# Reshaping a nanobody against a STAS domain-containing protein

Our target was a STAS domain-containing protein from Planctomycetaceae.

The target sequence, possibly a single domain of the protein: MIQMTNNTKSIELTHQNGITILTPMGDTLSYRDIDVQREGMDINQQLKTAGTQVIIVDMSRSNYFGSLMIGVINSFGQTVKQRNGQMFLCGASDEMQSVLKIMKLESLWPHFPKLADALKVAKAWKADPK

The starting nanobody, numbered sequentially along the chain: QLQLVESGGGLVQPGGSLRLSCAASGFTFSSYIMAWVRQPHGKGLEYIATIFNFENNKYYSDSVKGRFTISRDNAKNTLYLQMNSLKPEDTAMYYCARLDFYRRKAKLYKGQGTQVTVSS

Folding the sequences together gives this model.
Amino acid sequence: MIQMTNNTKSIELTHQNGITILTPMGDTLSYRDIDVQREGMDINQQLKTAGTQVIIVDMSRSNYFGSLMIGVINSFGQTVKQRNGQMFLCGASDEMQSVLKIMKLESLWPHFPKLADALKVAKAWKADPK
Amino acid sequence: QLQLVESGGGLVQPGGSLRLSCAASGFTFSSYIMAWVRQPHGKGLEYIATIFNFENNKYYSDSVKGRFTISRDNAKNTLYLQMNSLKPEDTAMYYCARLDFYRRKAKLYKGQGTQVTVSS
Repeated sequence: MIQMTNNTKSIELTHQNGITILTPMGDTLSYRDIDVQREGMDINQQLKTAGTQVIIVDMSRSNYFGSLMIGVINSFGQTVKQRNGQMFLCGASDEMQSVLKIMKLESLWPHFPKLADALKVAKAWKADPK
Repeated sequence: QLQLVESGGGLVQPGGSLRLSCAASGFTFSSYIMAWVRQPHGKGLEYIATIFNFENNKYYSDSVKGRFTISRDNAKNTLYLQMNSLKPEDTAMYYCARLDFYRRKAKLYKGQGTQVTVSS
């Protein structure tokens, strides 16, 4: 009997109320570095093609955020920032928030406790006029 | 096994310069965000500079911005910190660091450090 294992993406891209939401999924034993890098590049291309300016990264669904994943998440923020956009974070643990603040990443990408909180801010967000 | 070995510290006069190096082994260096942290005697750890694993994005604490430059050479698995315009307040043990989160807890991997002393 062949046992079929679902091939879950390490980062899911969804939409809610017209806002793009990126959700890292799973734990450390489910993902290889090369697969995460490939998914990150694919997502950045999708953001560019769609001209996406506002995204949310929901950090509540993954047990692992290595340097590679944090770097990939930061690249999503840089991609939308180049279009005068913004990335919001949500769902990080208290310890993760403390470290992101020390690393100055929270000042670039504002963090909210829950997805619902981030959605309210994202829906109201407006780019600065040029 | 993961190893981070810092070097290049020493005694220097105020206004002087030093370049720190960190030799990394036991992991795919190019895939990781790397940082320099420091610990002045009797005080806690302070993050001072971070360099991302692609696009060469760099972030600095306010205390060193404009004076210190972080860089990496992925071919040599080496992290660098160029320190200019050194002040007595920069005196500390300096550590090369890799940071991960596992089970939503931080895990900091650092070496044994290299001492920098800025004194006349």

Every structure and binding outcome here was predicted, and none was measured.

## In and around the binder's CDR2

We began with K58→S, which shortened a lysine at the end of the binder's second binding loop, CDR2. The starting design, our first baseline, had no reliable placement on the target, so we could not say what any of its residues touched. K58→S: no predicted change in binding. The serine variant had no settled position either, which left no contacts to interpret, and K58 stayed.

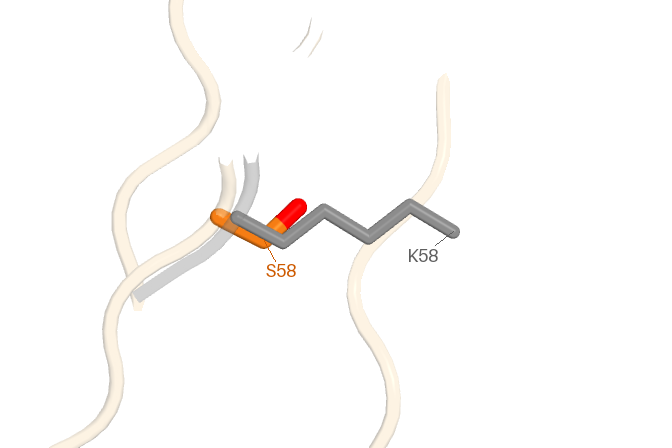
The binder's K58→S is shown with the old side chain gray and the new one orange, and no target residue, blue in these close-ups, is near enough to be drawn. Dashes in these pictures mark polar contacts in a single prediction; the text follows the consensus of the predictions, so the two can differ.

Next, I33→D put an acid in place of a hydrophobic side chain in the binder's CDR1, while K105→R exchanged positive residues in CDR3. This variant was predicted to lose affinity for the target. It still lacked a dependable pose. The new charge at 33 was the more drastic change, but we could not separate the two, and neither was kept.

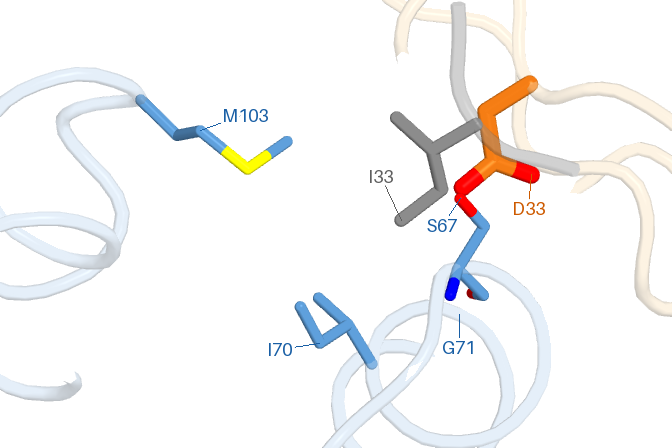
The binder's I33→D is shown with target S67, I70, G71 and M103.

Back in CDR2, F54→Q traded an aromatic ring with no known partners for a polar amide. Predicted binding of the target deteriorated. Perhaps a useful hydrophobic surface had been removed, though the placement was too uncertain to show it. The baseline kept F54.

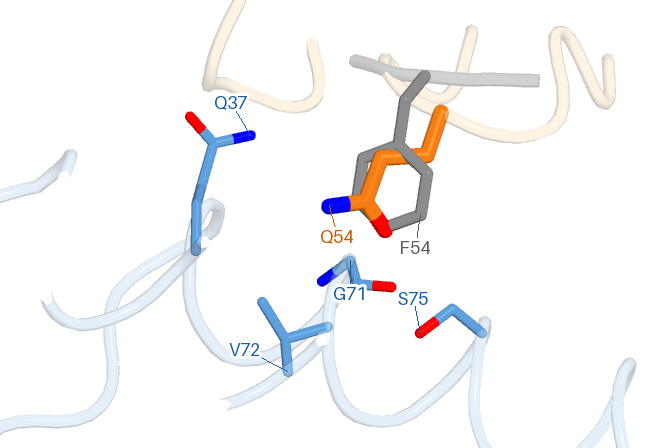
The binder's F54→Q appears beside target Q37, G71, V72 and S75.

Then we had N57→Y, adding a ring to CDR2, together with L99→V, shortening a side chain at the base of CDR3. The bottom line on this pair: modelled binding was unaffected. Without a trustworthy pose, we could not tell whether both were neutral or one offset the other. The baseline stood.

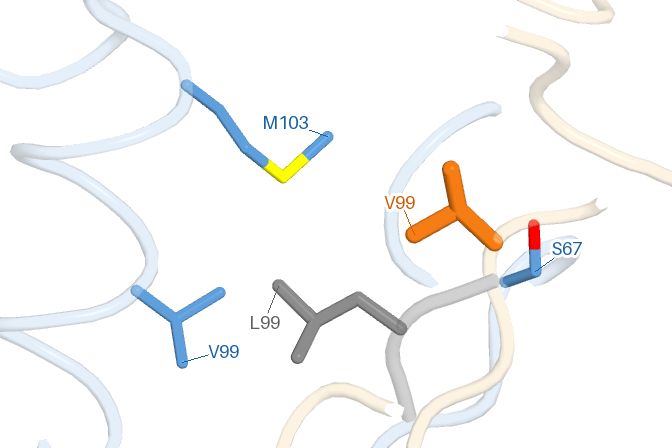
The binder's L99→V is drawn with target S67, V99 and M103.

F52→L and F54→T removed both phenylalanines from the binder's CDR2. The prediction for the two together: a worse binder. No contacts could be assigned, but the result fitted the idea that this loop needed its large hydrophobic rings. Both phenylalanines stayed.

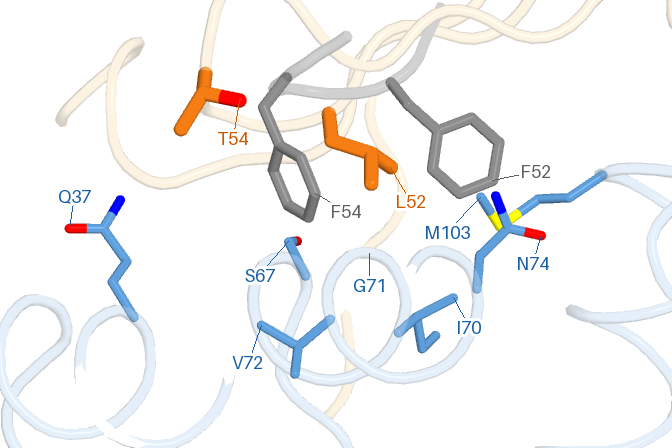
The binder's F52→L and F54→T are shown among target Q37, S67, I70, G71, V72, N74 and M103.

## The binder's CDR3 and its neighbouring loops

Y32→I and Y102→K took one tyrosine from CDR1 and another from CDR3, neither with an identifiable partner. The variant was expected to keep about the affinity of the baseline. It found no clear resting place on the target, so the structure offered no explanation, and it was set aside.

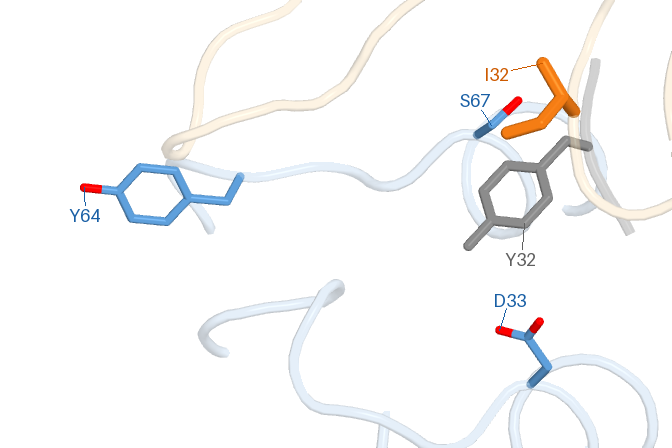
The binder's Y32→I appears with target D33, Y64 and S67.

D100→F replaced a small acid in the binder's CDR3 with a bulky ring. After this replacement, computed binding deteriorated. The pose remained unresolved and so did the cause, but extra hydrophobic bulk apparently did not help just anywhere. D100 was retained.

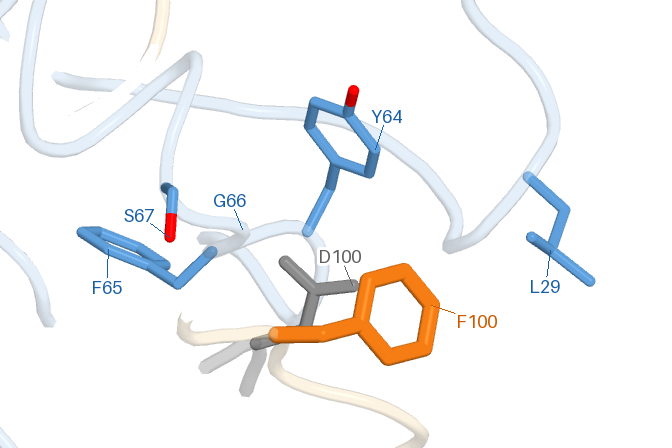
The binder's D100→F is shown near target L29, Y64, F65, G66 and S67.

N53→P put a proline between the CDR2 phenylalanines, in place of an asparagine whose contacts were unknown. The bottom line on N53→P: improved predicted binding. For the first time the nanobody had a credible pose, with P53 resting against target S67, L68 and G71 on a helix. Proline restricts the backbone, so it may have held the loop in a suitable shape. Its compact ring probably also suited the shallow spot at target G71, which has no side chain. This variant became the baseline.

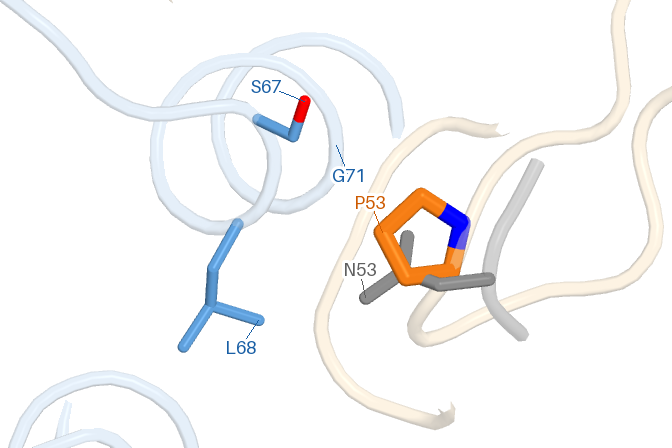
The binder's N53→P is drawn with target S67, L68 and G71.

On that background came T28→N and F101→A. Binder T28 had only grazed target D33, while F101 had lain against target F65, I70, M96 and V99. This variant was predicted to lose a great deal of affinity. The defined pose disappeared altogether. Most likely a methyl group could not cover the hydrophobic patch that the ring had occupied, although T28→N could have contributed. Both replacements were dropped.

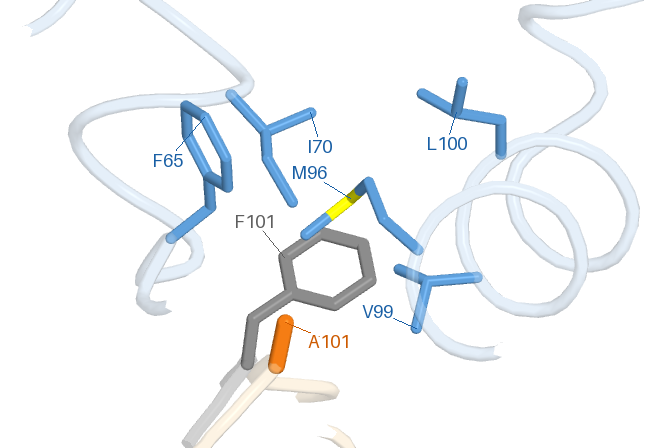
The binder's F101→A is shown with target F65, I70, M96, V99 and L100.

## The helical face around target S75

E55→L exchanged a binder glutamate, which had just brushed target S75, for a leucine. E55→L: a better binder, by prediction. The leucine settled against target S75, although binder F52 lost its contact with target M103. A nonpolar side chain can lie on a helix without the cost of stripping water from a charge, which may explain the gain. L55 joined P53 in the baseline.

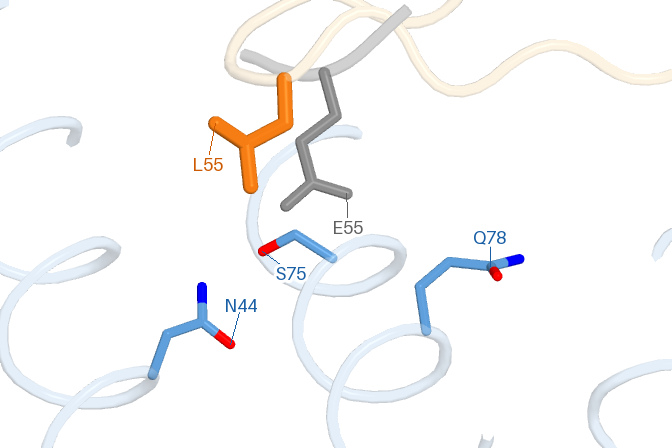
The binder's E55→L appears beside target N44, S75 and Q78.

F54→Y added a hydroxyl to a binder ring that had sat among target Q37, G40, M41, V72 and S75. Modelled binding of the target deteriorated. The tyrosine touched target G71, V72 and S75, but no longer Q37, G40 or M41. Binder Y59 lost its hydrogen bond and packing with target N74, and binder F52 traded target G71 for M103. New hydrogen bonds ran from the backbone of binder I33 to target S67, and between the backbones of binder R103 and target N63. The groove between the helices seemed a poor home for a polar group, in keeping with the earlier glutamine and threonine variants. F54 stayed.

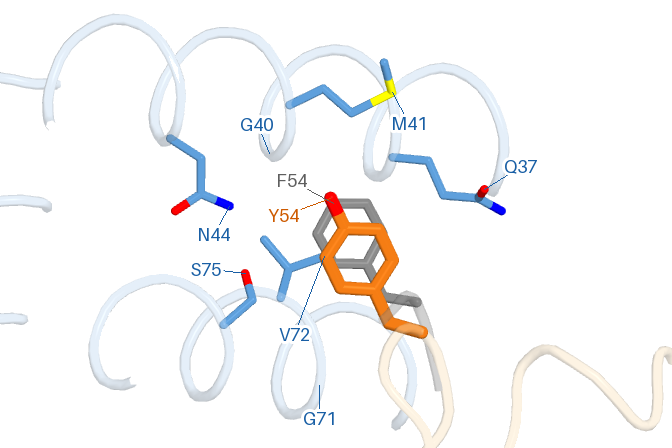
The binder's F54→Y is shown among target Q37, G40, M41, N44, G71, V72 and S75.

S31→I then arrived together with N57→Y. Binder S31 had hydrogen-bonded to target D33, and binder N57 had leaned on target Q78. The bottom line on these replacements: improved computed binding. I31 gave up that hydrogen bond and nestled against target D33 and L68, while Y57 spanned target S75 and Q78. Binder F52 regained target M103, and binder R103 came away from target Y64.

The larger side chains plausibly covered more of the target, but neither could claim the credit alone. N57→Y had brought no predicted gain earlier, perhaps because the loop was not yet seated or because L99→V offset it. Both I31 and Y57 were carried forward.

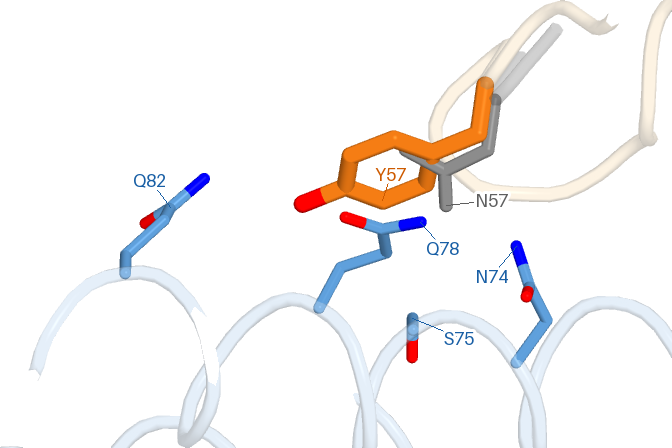
The binder's N57→Y is drawn with target N74, S75, Q78 and Q82.

## The edge near target E95

N56→G and R104→G introduced glycines into CDR2 and CDR3. Binder N56 had made no lasting contact, whereas R104 had touched target N63 and E95. The prediction for this pair: a better binder. G56 still had no regular partner, and G104 only skimmed target E95, S98, V99 and I102. Around them, binder A106 now reached target I102 and binder F52 reached target I70, while binder F101 left target G66 and S67.

Removing the long arginine may have let CDR3 sit closer to the helix, or glycine may have eased the CDR2 turn. We could not distinguish these possibilities, and both glycines entered the baseline.

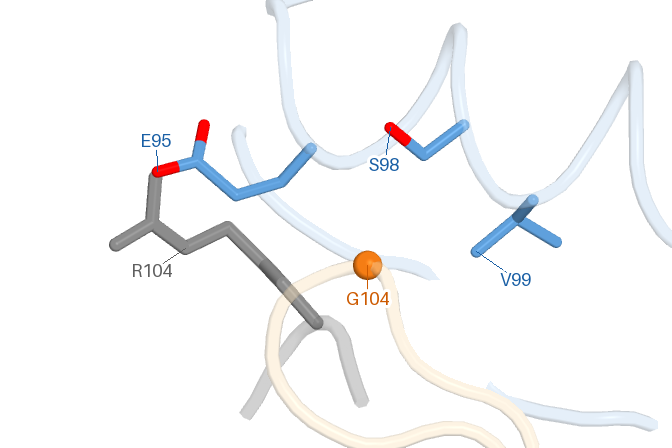
The binder's R104→G is shown with target E95, S98 and V99, with the old binder laid onto the new pose.

## The turn over target G71

P53→N restored the original asparagine where the binder's proline had been resting on target G71. Predicted binding deteriorated sharply. N53 hydrogen-bonded to the backbone of target S67, the backbone of binder I33 also bonded to S67, and binder F101 recovered target G66 and S67. However, binder I31 lost both its packing and its backbone-to-backbone hydrogen bond with target L68, and binder L55 lost target S75. Those wider losses suggested that proline had been positioning other residues as well as making its own contact. The baseline kept it.

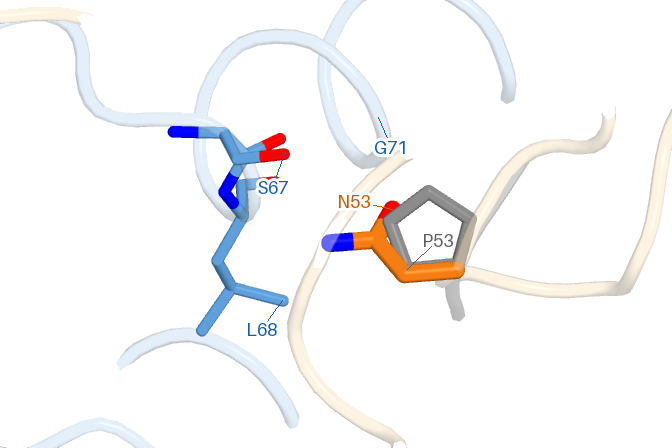
The binder's P53→N appears with target S67, L68 and G71.

P53→S put a smaller polar residue in place of the same proline over target G71. The bottom line on P53→S: much poorer predicted binding. Serine made only glancing contact with target S67 and L68. The bond from binder I33 to target S67 appeared again, and binder F54 and Y59 gained packing against target L68 and N74, respectively. Yet binder I31 and L55 suffered the same losses as with asparagine. Since a smaller side chain offered no rescue, the likely need was for proline's rigid, nonpolar ring, and P53 stayed.

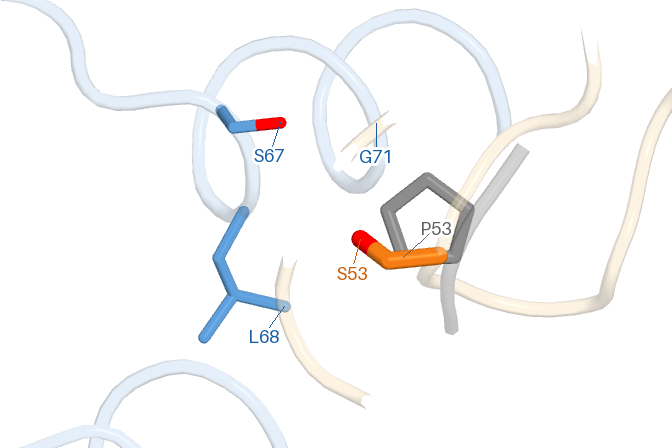
The binder's P53→S is drawn beside target S67, L68 and G71.

## The whole interface

The best design carried S31→I, N53→P, E55→L, N56→G, N57→Y and R104→G. It was predicted to bind far better than the start, with moderate confidence in the modelled interface.

Its sequence was: QLQLVESGGGLVQPGGSLRLSCAASGFTFSIYIMAWVRQPHGKGLEYIATIFPFLGYKYYSDSVKGRFTISRDNAKNTLYLQMNSLKPEDTAMYYCARLDFYRGKAKLYKGQGTQVTVSS

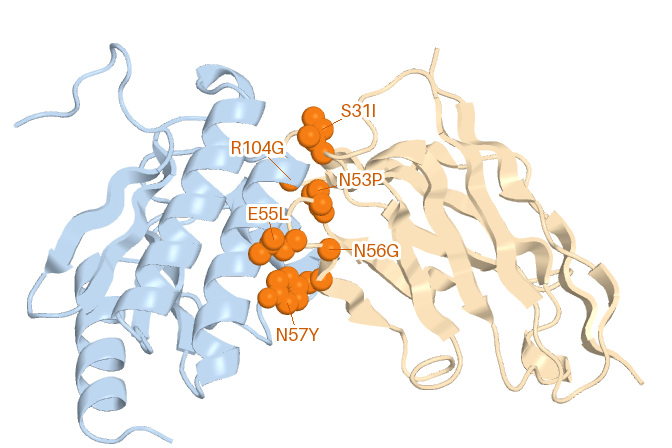
The whole final complex is shown with the target pale blue, the binder pale orange and the side chains that differ from the start as orange spheres.

So what did this target want? The predictions favored a firmly shaped, largely hydrophobic CDR2 laid along the target helix running from S67 to Q82. That meant proline at binder position 53 over target G71, phenylalanine at 54 in the groove by target M41 and V72, and leucine in preference to glutamate at 55. At the polar end, tyrosines supplied both packing and hydrogen bonds, with binder Y57 bonding to target Q82 and binder Y59 to target N74 and Q78.

The favored design also covered the neighbouring hydrophobic surface. Binder F52 and F101 both met target I70 and M103, and the aliphatic binder residues I33 and L99 joined them on M103. Binder I31 lay on target L68, and binder A106 on target I102. These side chains, like Y57 and the glycines at 56 and 104, were never changed alone, so their individual worth was less certain.

The predictions disfavored polar replacements at binder positions 53 and 54, a phenylalanine at 100, and the paired variants that put a charge at 33 or removed the ring at 52 or 101. Above all, they favored keeping the proline turn and the packing around it, whose loss was not repaid by new hydrogen bonds to target S67.